The starting design is a 63-residue minibinder against a DUF2147 domain-containing protein from Variovorax. All structures and binding outcomes here are predictions, with no experiments behind them.

Target sequence: MRRRLLLLAPALGLAAGAALAQPACPANGRELPAGALYGNWEARIEGVPGIARVRLARHPDYEGVRGTLTRESGVKPPTVAQLAGDIDDEGLLSLDESMDGRAISGNWLGELQPGSCGREFRGTWRNASDDSTHPFVLNKTGSWQ

Starting binder: REFEEDSDYRVPKGYRSPITIGKRIAVIWRGRFARAKVEDIDDDYLYLRVGNRYLRVSKDNIR

Computed backbone of the complex, before any changes:
């Protein structure tokens, strides 16, 4: 009697596991909710001193983001660039950067890191002035919630 | 499909590769920086999509 009752768990366990089998965190950018990009981020670019501060918000004209990139080098006044971007069909974060609103100053292409719960991208930043490319890490800042 | 023509659109320069169909590019419209998909290209125009809008931009407006 007790042995058969103790083995009821297979069906309940399977049903509970299957019903709750949604990933706790998105596995890639295709699974990322639209609003998960909004907020404050910090970027570190290999070979570029300092931290870039990125603020992203909903874009009013299309399904994507707009925002600002603030760079502080410690020796020059901070610079501010405009950003516009989206998650592409392959799940990559793509941001275009312009310092003056007339020319592209850089491009960001990043992959959502598995296990980061939508909070870390890694990829390459292109400096449009010389076409050099640099690895970057972009991390969402502030509270974990 | 009807493409709006608006002389207020500009495509920023600085892309290292040619603009091709299917590529996503920046556009500037009424002071806003946005992304558009290139739907078609002919000798005189880029045909772009920004969200639900379809835009025709003269190649003379690429700066």
């Amino acid at each position: 009697m007790r042995r058969r009752l103790l083995l009821l768990a297979p069906a309940l366990g399977l049903a509970a596991g299957a019903a709750l089998a949604q990933p706790a965190c998105p596995a890639n950018g295709r699974e990322l909710p639209a609003g998960a990009l909004y907020g404050n981020w910090e970027a570190r670019i290999e070979g570029v001193p300092g931290i870039a501060r990125v603020r992203l918000a909903r874009h009013p004209d299309y399904e994507g983001v707009r925002g600002t990139l603030t760079r502080e080098s410690g020796v020059k006044p901070p610079t501010v660039a405009q950003l516009a971007g989206d998650i592409d069909d392959e799940g990559l974060l793509s941001l275009d950067e312009s310092m003056d609103g007339r020319a592209i100053s850089g491009n960001w292409l990043g992959e959502l890191q598995p296990g980061s719960c939508g909070r870390e991208f890694r990829g390459t930043w292109r400096n449009a002035s010389d076409d050099s490319t640099h690895p970057f890490v972009l991390n969402k800042t502030g509270s974990w919630q | 499909r009807e493409f709006e023509e608006d002389s207020d659109y500009r495509v920023p320069k600085g892309y290292r590769s040619p603009i091709t169909i299917g590529k996503r590019i920046a556009v500037i419209w009424r002071g806003r920086f946005a992304r558009a998909k290139v739907e078609d290209i002919d000798d005189d125009y880029l045909y772009l999509r920004v969200g639900n809008r379809y835009l025709r931009v003269s190649k003379d407006n690429i700066r």

The binder's second strand lies across an acidic part of the target's sheet. Binder Phe33 rests among target Leu83, Ala84 and Ile104, while binder Arg35 pairs with target Asp96. From the first strand, binder Arg24 reaches target Asp86 and Asp89, and the binder loop spanning positions 10 to 16 runs past target Arg102, Ile104 and Arg126.

## Candidate 1: position 10

The first mutation is arginine 10 to tyrosine. This loop arginine lies against target Arg102, putting two positive charges together. The variant's predicted affinity is higher than the starting design's, and it becomes the current lead. Tyr10 only grazes target Gly101 and Arg102, so the likely benefit is that a neutral ring sits more comfortably there.

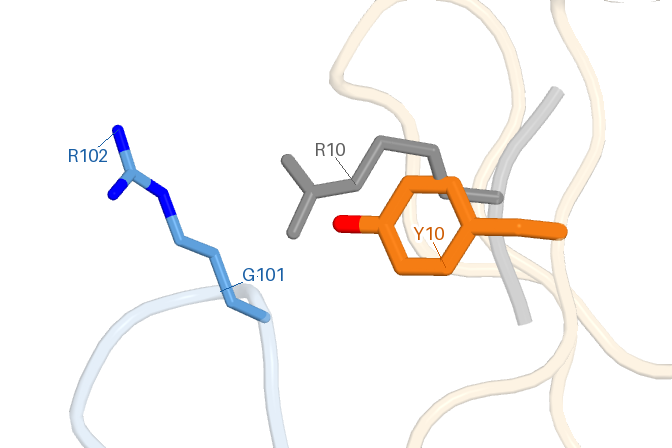
Arginine 10 to tyrosine beside target Gly101 and Arg102, with the old side chain gray, the new one orange and target residues blue. Throughout, dashed lines are the polar contacts of just the one model drawn; the description keeps to bonds found in a majority of the models.

## Candidate 2: positions 12, 28 and 35

This candidate combines proline 12 to leucine, isoleucine 28 to leucine and arginine 35 to asparagine. Pro12 touches target Ala103 and Ile104, Ile28 brushes target Gly101, and Arg35 forms salt bridges with target Asp86 and Asp96. Relative to the current lead, it is predicted to bind far worse. No reliable pose emerges. The lost salt bridges are a plausible cause, though the three effects cannot be separated.

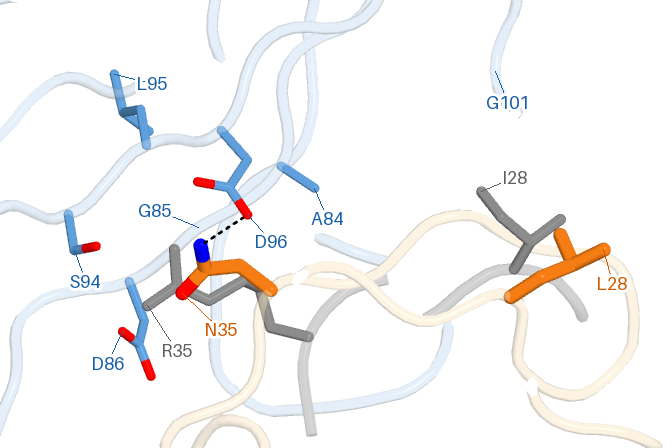
Arginine 35 to asparagine and isoleucine 28 to leucine, with target Asp86, Asp96 and Gly101.

## Candidate 3: position 35

Arginine 35 changes to methionine alone. Besides its salt bridges, Arg35 hydrogen-bonds to target Ser94 and lies along Tyr62, Ala84 and Gly85. Honestly, the mutant looks like a large step backward in predicted binding, and it cannot be placed with confidence. Methionine is long and flexible but neutral, which suggests that this acidic site needs arginine's charged tip.

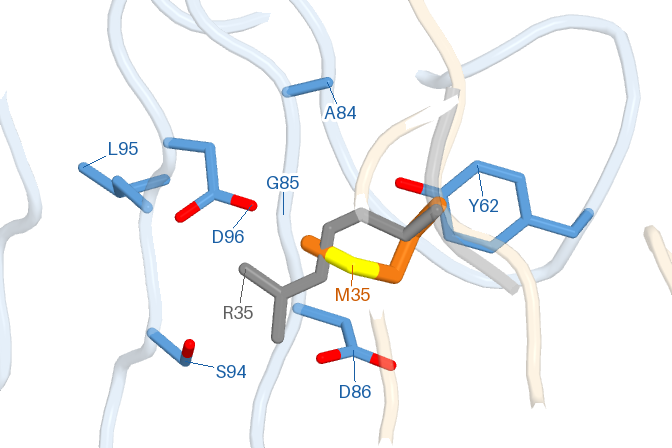
Arginine 35 to methionine among target Tyr62, Asp86, Ser94 and Asp96.

## Candidate 4: positions 32, 35 and 50

The mutations are arginine 32 to alanine, arginine 35 to asparagine and valine 50 to methionine. Arg32 pairs with target Asp61, Arg35 with target Asp86 and Asp96, and third-strand Val50 touches target Tyr62. Predicted affinity is far lower than the current lead's, with no dependable pose. Removing two positive charges probably weakens the match to the acidic surface, although no mutation is isolated.

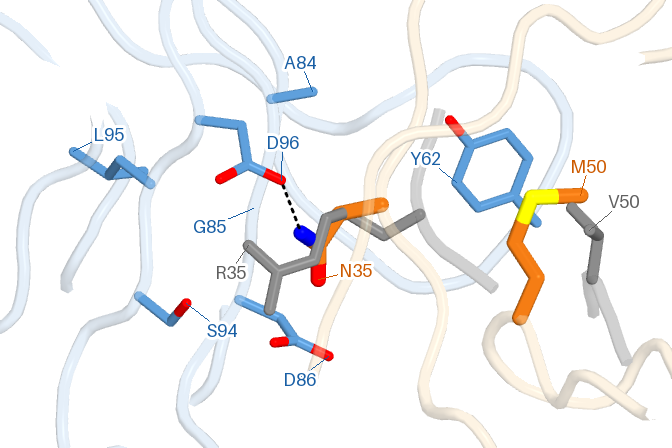
Arginine 35 to asparagine and valine 50 to methionine, with target Tyr62, Asp86 and Asp96.

## Candidate 5: positions 14, 15 and 34

Here glycine 14 goes to alanine, tyrosine 15 to glutamate and alanine 34 to arginine. The Gly14 backbone hydrogen-bonds to target Arg126, Tyr15 hydrogen-bonds to target Asp96, and Ala34 sits against target Tyr62. Relative to the current lead, much worse binding is expected. The docking is uncertain. Glutamate may repel target Asp96, and arginine may not fit where alanine does.

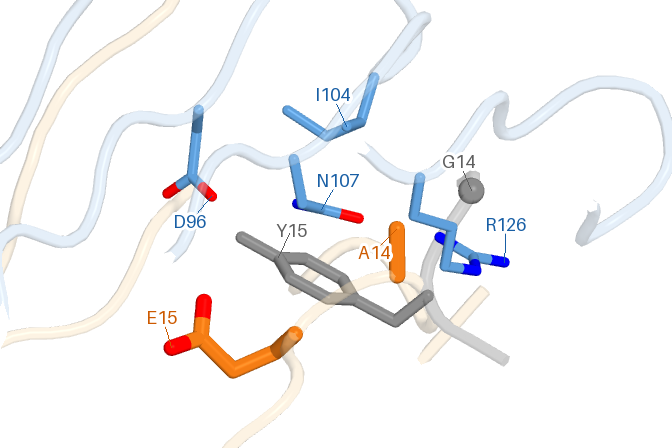
Glycine 14 to alanine and tyrosine 15 to glutamate, near target Asp96, Ile104 and Arg126.

## Candidate 6: positions 24, 33 and 50

This candidate takes arginine 24 to lysine, phenylalanine 33 to tryptophan and valine 50 to threonine. Arg24 bridges target Asp86 and Asp89, Phe33 covers the target patch around Leu83, Ala84 and Ile104, and Val50 meets target Tyr62. The mutant looks like a step backward in predicted binding.

Lys24 keeps only the Asp86 salt bridge. Trp33 leaves target Leu83 and Ala84 for the target's Gly101 loop, and Thr50 makes only glancing contact. Any of these shifts could contribute.

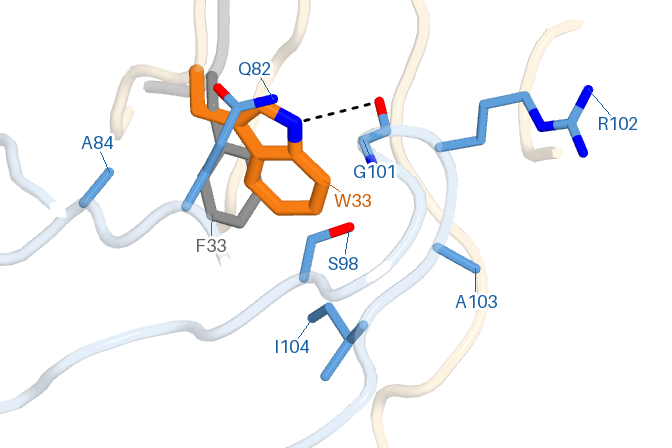
Phenylalanine 33 to tryptophan, with target Ala84, Ser98, Gly101 and Ile104.

## Candidate 7: position 50

Valine 50, which leans on target Tyr62, changes to phenylalanine. Predicted affinity is similar to the current lead's, so valine stays. The ring reaches target Asp61 as well as Tyr62, while binder Arg35 loses its hydrogen bonds to target Ser94. The site appears to accept extra bulk without a net reward.

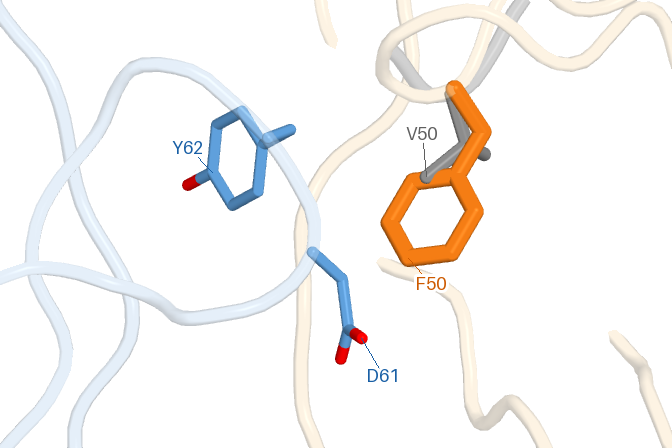
Valine 50 to phenylalanine beside target Asp61 and Tyr62.

## Candidate 8: position 34

The mutation is alanine 34 to tyrosine, in the second strand, where the alanine faces target Tyr62. Relative to the current lead, the prediction is far worse binding. No trustworthy complex results. A large ring probably lacks room here and may keep the neighboring binder residues Phe33 and Arg35 from seating.

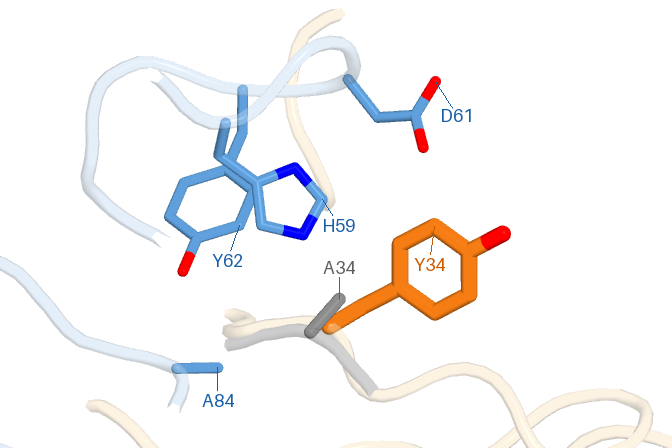
Alanine 34 to tyrosine, with target His59, Asp61, Tyr62 and Ala84.

## Candidate 9: position 24

Arginine 24 changes to glutamate. The arginine pairs with target Asp86 and Asp89 and hydrogen-bonds to the backbone of target Ile87. In the prediction, this mutant looks like a major setback, without a settled pose. The likely reason is repulsion, since a negative charge now faces a cluster of aspartates.

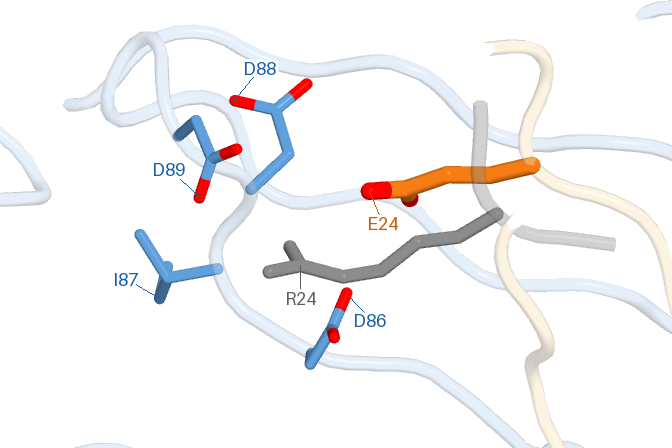
Arginine 24 to glutamate near target Asp86, Ile87, Asp88 and Asp89.

## Candidate 10: position 10

Tyrosine 10, in light contact with target Gly101 and Arg102, changes to phenylalanine. Computed affinity is similar to the current lead's, and tyrosine is kept. Phe10 rests against target Arg102, suggesting that the ring is sufficient and the hydroxyl adds little.

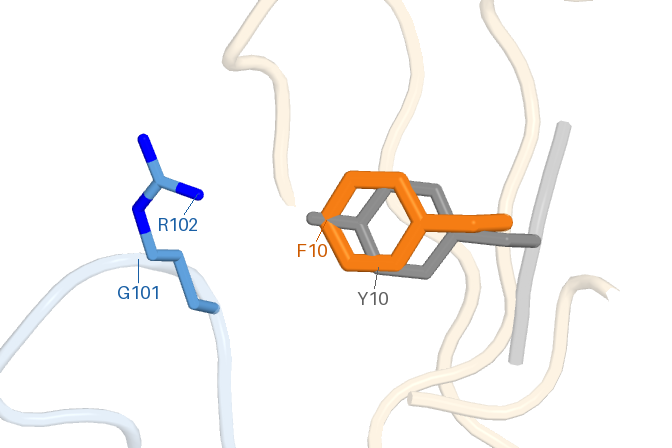
Tyrosine 10 to phenylalanine beside target Gly101 and Arg102.

## Candidate 11: position 35

The mutation is arginine 35 to tyrosine, replacing the side chain that links target Asp86, Ser94 and Asp96. Relative to the current lead, it is expected to bind far worse. Its placement is unresolved. Tyrosine can pack and donate a hydrogen bond, but apparently neither substitutes for a positive charge between two aspartates.

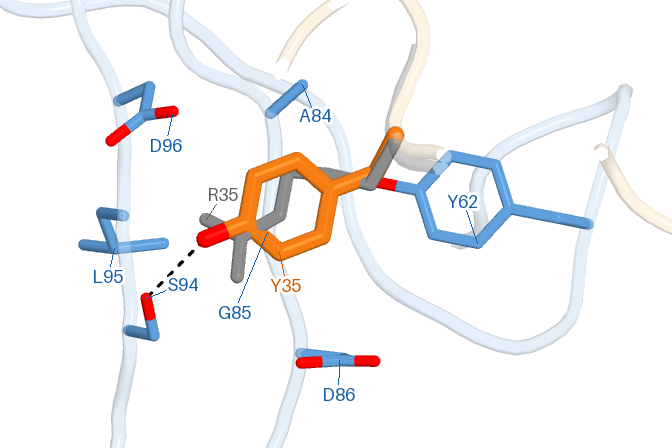
Arginine 35 to tyrosine among target Tyr62, Asp86, Ser94 and Asp96.

## Candidate 12: positions 14, 16 and 50

This candidate combines glycine 14 to phenylalanine, arginine 16 to threonine and valine 50 to isoleucine. Gly14 makes a backbone hydrogen bond to target Arg126, Arg16 pairs with target Asp131, and Val50 touches target Tyr62. The mutant looks like an improvement in predicted binding, and all three mutations join Tyr10 in the current lead.

Phe14 spreads over target Ile104, Gly106, Asn107, Arg126 and Ala128. Thr16 hardly reaches target Asp131, and Ile50 contacts target Asp61 and Tyr62. The added packing plausibly outweighs losing the salt bridge and a backbone hydrogen bond between binder Lys13 and target Ile104, but no single mutation can take the credit.

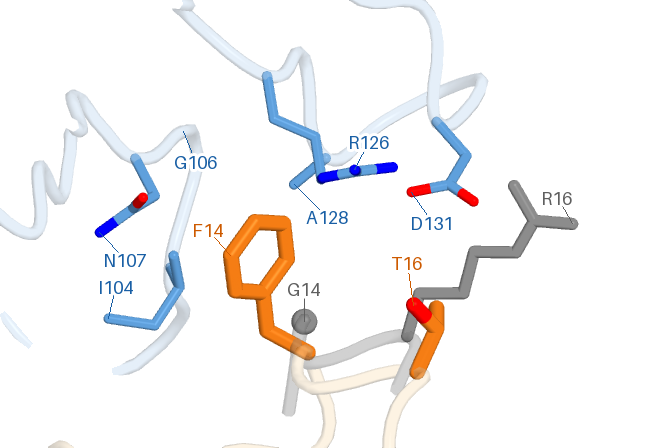
Glycine 14 to phenylalanine and arginine 16 to threonine, with target Ile104, Asn107, Arg126 and Asp131.

## Candidate 13: positions 28, 35 and 50

The mutations are isoleucine 28 to glutamine, arginine 35 to isoleucine and isoleucine 50 to asparagine. Ile28 lies on target Arg102, Arg35 bridges target Asp86 and Asp96, and Ile50 meets target Asp61 and Tyr62. Predicted affinity falls far below the current lead's, and no convincing pose appears. This fits the other Arg35 replacements, though the two polar substitutions may also hurt.

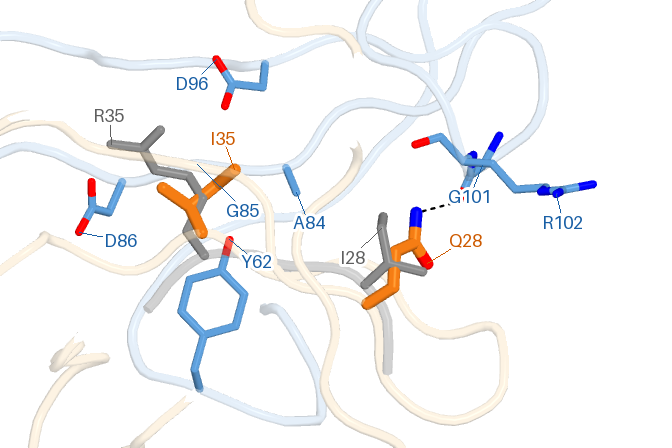
Arginine 35 to isoleucine and isoleucine 28 to glutamine, with target Asp86, Asp96 and Arg102.

## Candidate 14: position 10

Tyrosine 10 changes to aspartate. In the current lead, the tyrosine lies against target Arg102 and hydrogen-bonds to its backbone. Relative to that lead, the candidate is predicted to bind worse. Despite its opposite charge, Asp10 holds no lasting contact with Arg102 or any other target residue. It may be too short, and it lacks the ring's packing surface.

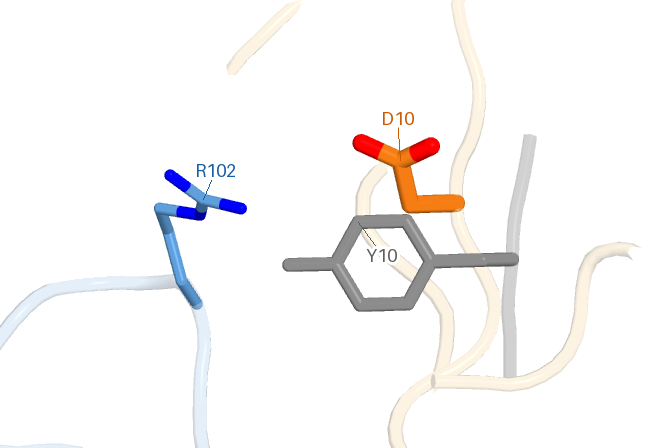
Tyrosine 10 to aspartate near target Arg102.

## Candidate 15: positions 14, 16 and 33

Here phenylalanine 14 goes to leucine, threonine 16 to asparagine and phenylalanine 33 to tyrosine. Phe14 covers the target surface around Ile104 and Arg126, Thr16 brushes target Asp131, and Phe33 sits by target Leu83 and Ala84. Honestly, the mutant looks like a big step backward in modelled binding.

Leu14 has no stable contact, and Asn16 just reaches target Leu109. Tyr33 hydrogen-bonds to target Asp96 but leaves Leu83 and Ala84, while binder Arg24 loses target Asp89. The binder seems to shift as a whole, so the cost cannot be assigned to one mutation.

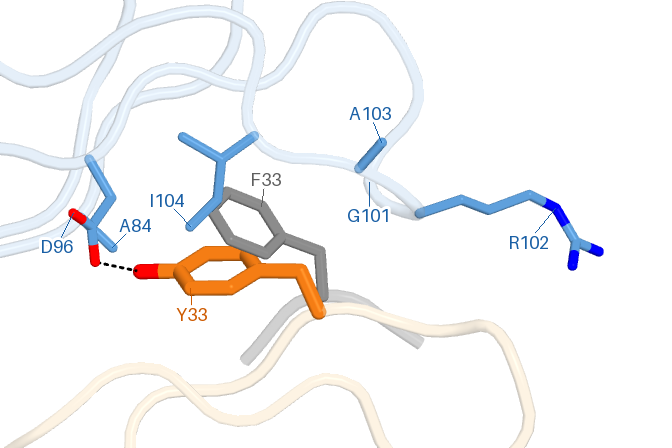
Phenylalanine 33 to tyrosine, with the old binder laid onto the new pose, near target Ala84, Asp96, Gly101 and Ile104.

## Candidate 16: position 16

Threonine 16, scarcely in contact with target Asp131, returns to arginine. Predicted affinity is similar to the current lead's, so threonine remains. Arg16 restores the salt bridge to target Asp131, while binder Arg35 loses its hydrogen bond to target Ser94. The gain in candidate 12 therefore probably comes from position 14, position 50 or both.

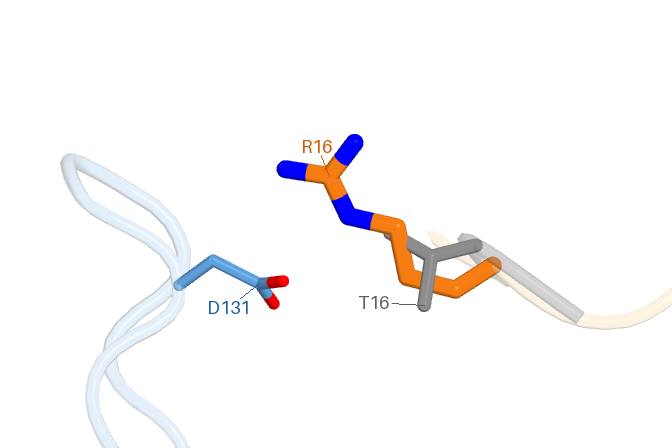
Threonine 16 to arginine beside target Asp131.

## Candidate 17: positions 12, 26 and 50

This candidate takes proline 12 to tyrosine, alanine 26 to lysine and isoleucine 50 to histidine. Pro12 and Ala26 both touch target Ile104, and Ile50 touches target Asp61 and Tyr62. Relative to the current lead, worse binding is predicted.

Tyr12 hydrogen-bonds to the backbone of target Ile104, and Lys26 pairs with target Asp96. However, His50 loses target Tyr62, binder Tyr10 loses its hydrogen bond, and binder Arg32 approaches the like-charged target Arg66. These mixed changes do not clearly explain the result.

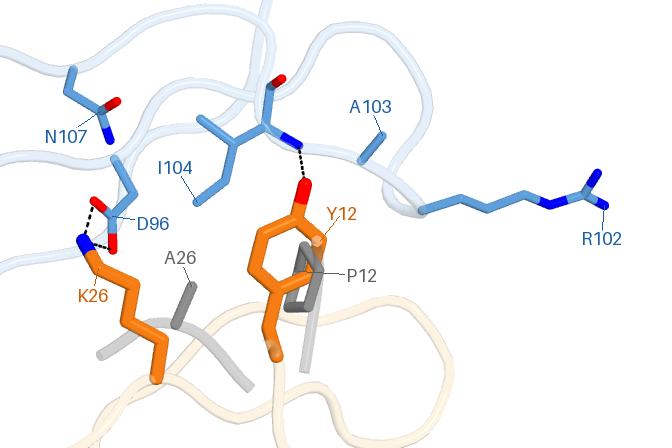
Proline 12 to tyrosine and alanine 26 to lysine, with target Asp96, Ala103 and Ile104.

## Candidate 18: position 24

Arginine 24, now lying against target Asp88 and paired with Asp89, changes to glutamine. The mutant looks like a step backward in computed affinity. Gln24 hydrogen-bonds to target Asp86, but target Asp89 loses its salt bridges to both this position and binder Lys37. A neutral amide seems to be only a partial substitute for the charge.

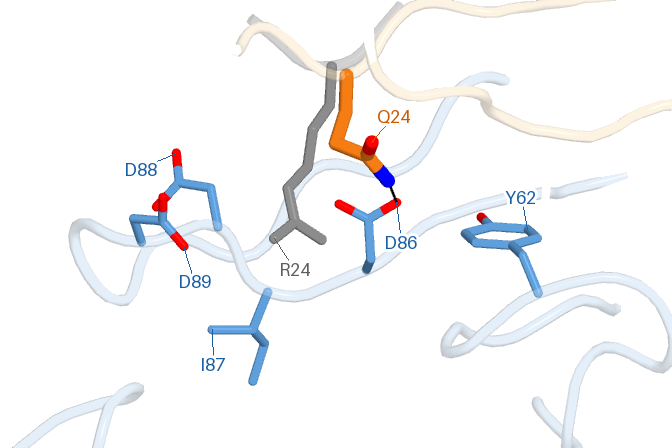
Arginine 24 to glutamine near target Asp86, Asp88 and Asp89.

## Candidate 19: position 33

The mutation is phenylalanine 33 to leucine. Phe33 contacts target Gln82, Leu83, Ala84, Asp96, Glu97, Ser98 and Ile104, and its backbone hydrogen-bonds to target His59. Predicted affinity is higher than the current lead's, and leucine is carried forward.

Leu33 keeps all those contacts except Ser98, and the backbones of binder Leu33 and Gly31 gain hydrogen bonds to target Gln82. The smaller hydrophobic side chain probably fills the same patch while letting the strand settle closer.

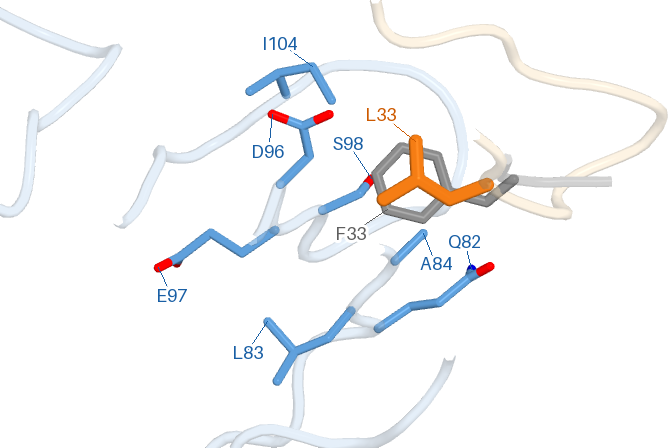
Phenylalanine 33 to leucine among target Gln82, Leu83, Ala84 and Ile104.

## The top-ranked design

Final sequence: REFEEDSDYYVPKFYTSPITIGKRIAVIWRGRLARAKVEDIDDDYLYLRIGNRYLRVSKDNIR

Candidate 19 is the best of the series, differing from the start at Tyr10, Phe14, Thr16, Leu33 and Ile50. Its predicted binding is far better than the starting design's, and its interface is modelled with confidence.

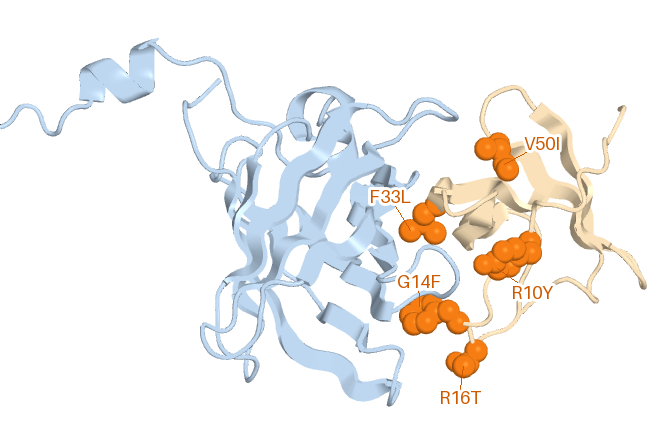
The whole final complex, with the target pale blue, the binder pale orange and the side chains that differ from the start as orange spheres.

## What this target wants

The predictions favor arginines facing the target's aspartates. Binder Arg35 spans target Asp86 and Asp96, and every candidate lacking it fares far worse, including two single mutants. Binder Arg24 serves the target patch around Asp89, where a neutral amide is costly and a reversed charge much more so.

Between these charges, the predictions favor a compact hydrophobic fit. Leucine outranks phenylalanine at binder position 33, while tryptophan and tyrosine appear only in poorer combinations. Alanine suits position 34 against target Tyr62. In the binder loop, an aromatic ring is favored at position 10 beside target Arg102, and phenylalanine at 14 offers broad packing, though its benefit is never isolated. Positions 16 and 50 look more permissive, accepting threonine or arginine at the first and several hydrophobic side chains at the second.

The predictions argue against removing Arg35 or Arg24, adding bulk at position 34, or placing arginine or aspartate at position 10. An extra salt bridge or hydrogen bond does not by itself mean better predicted binding.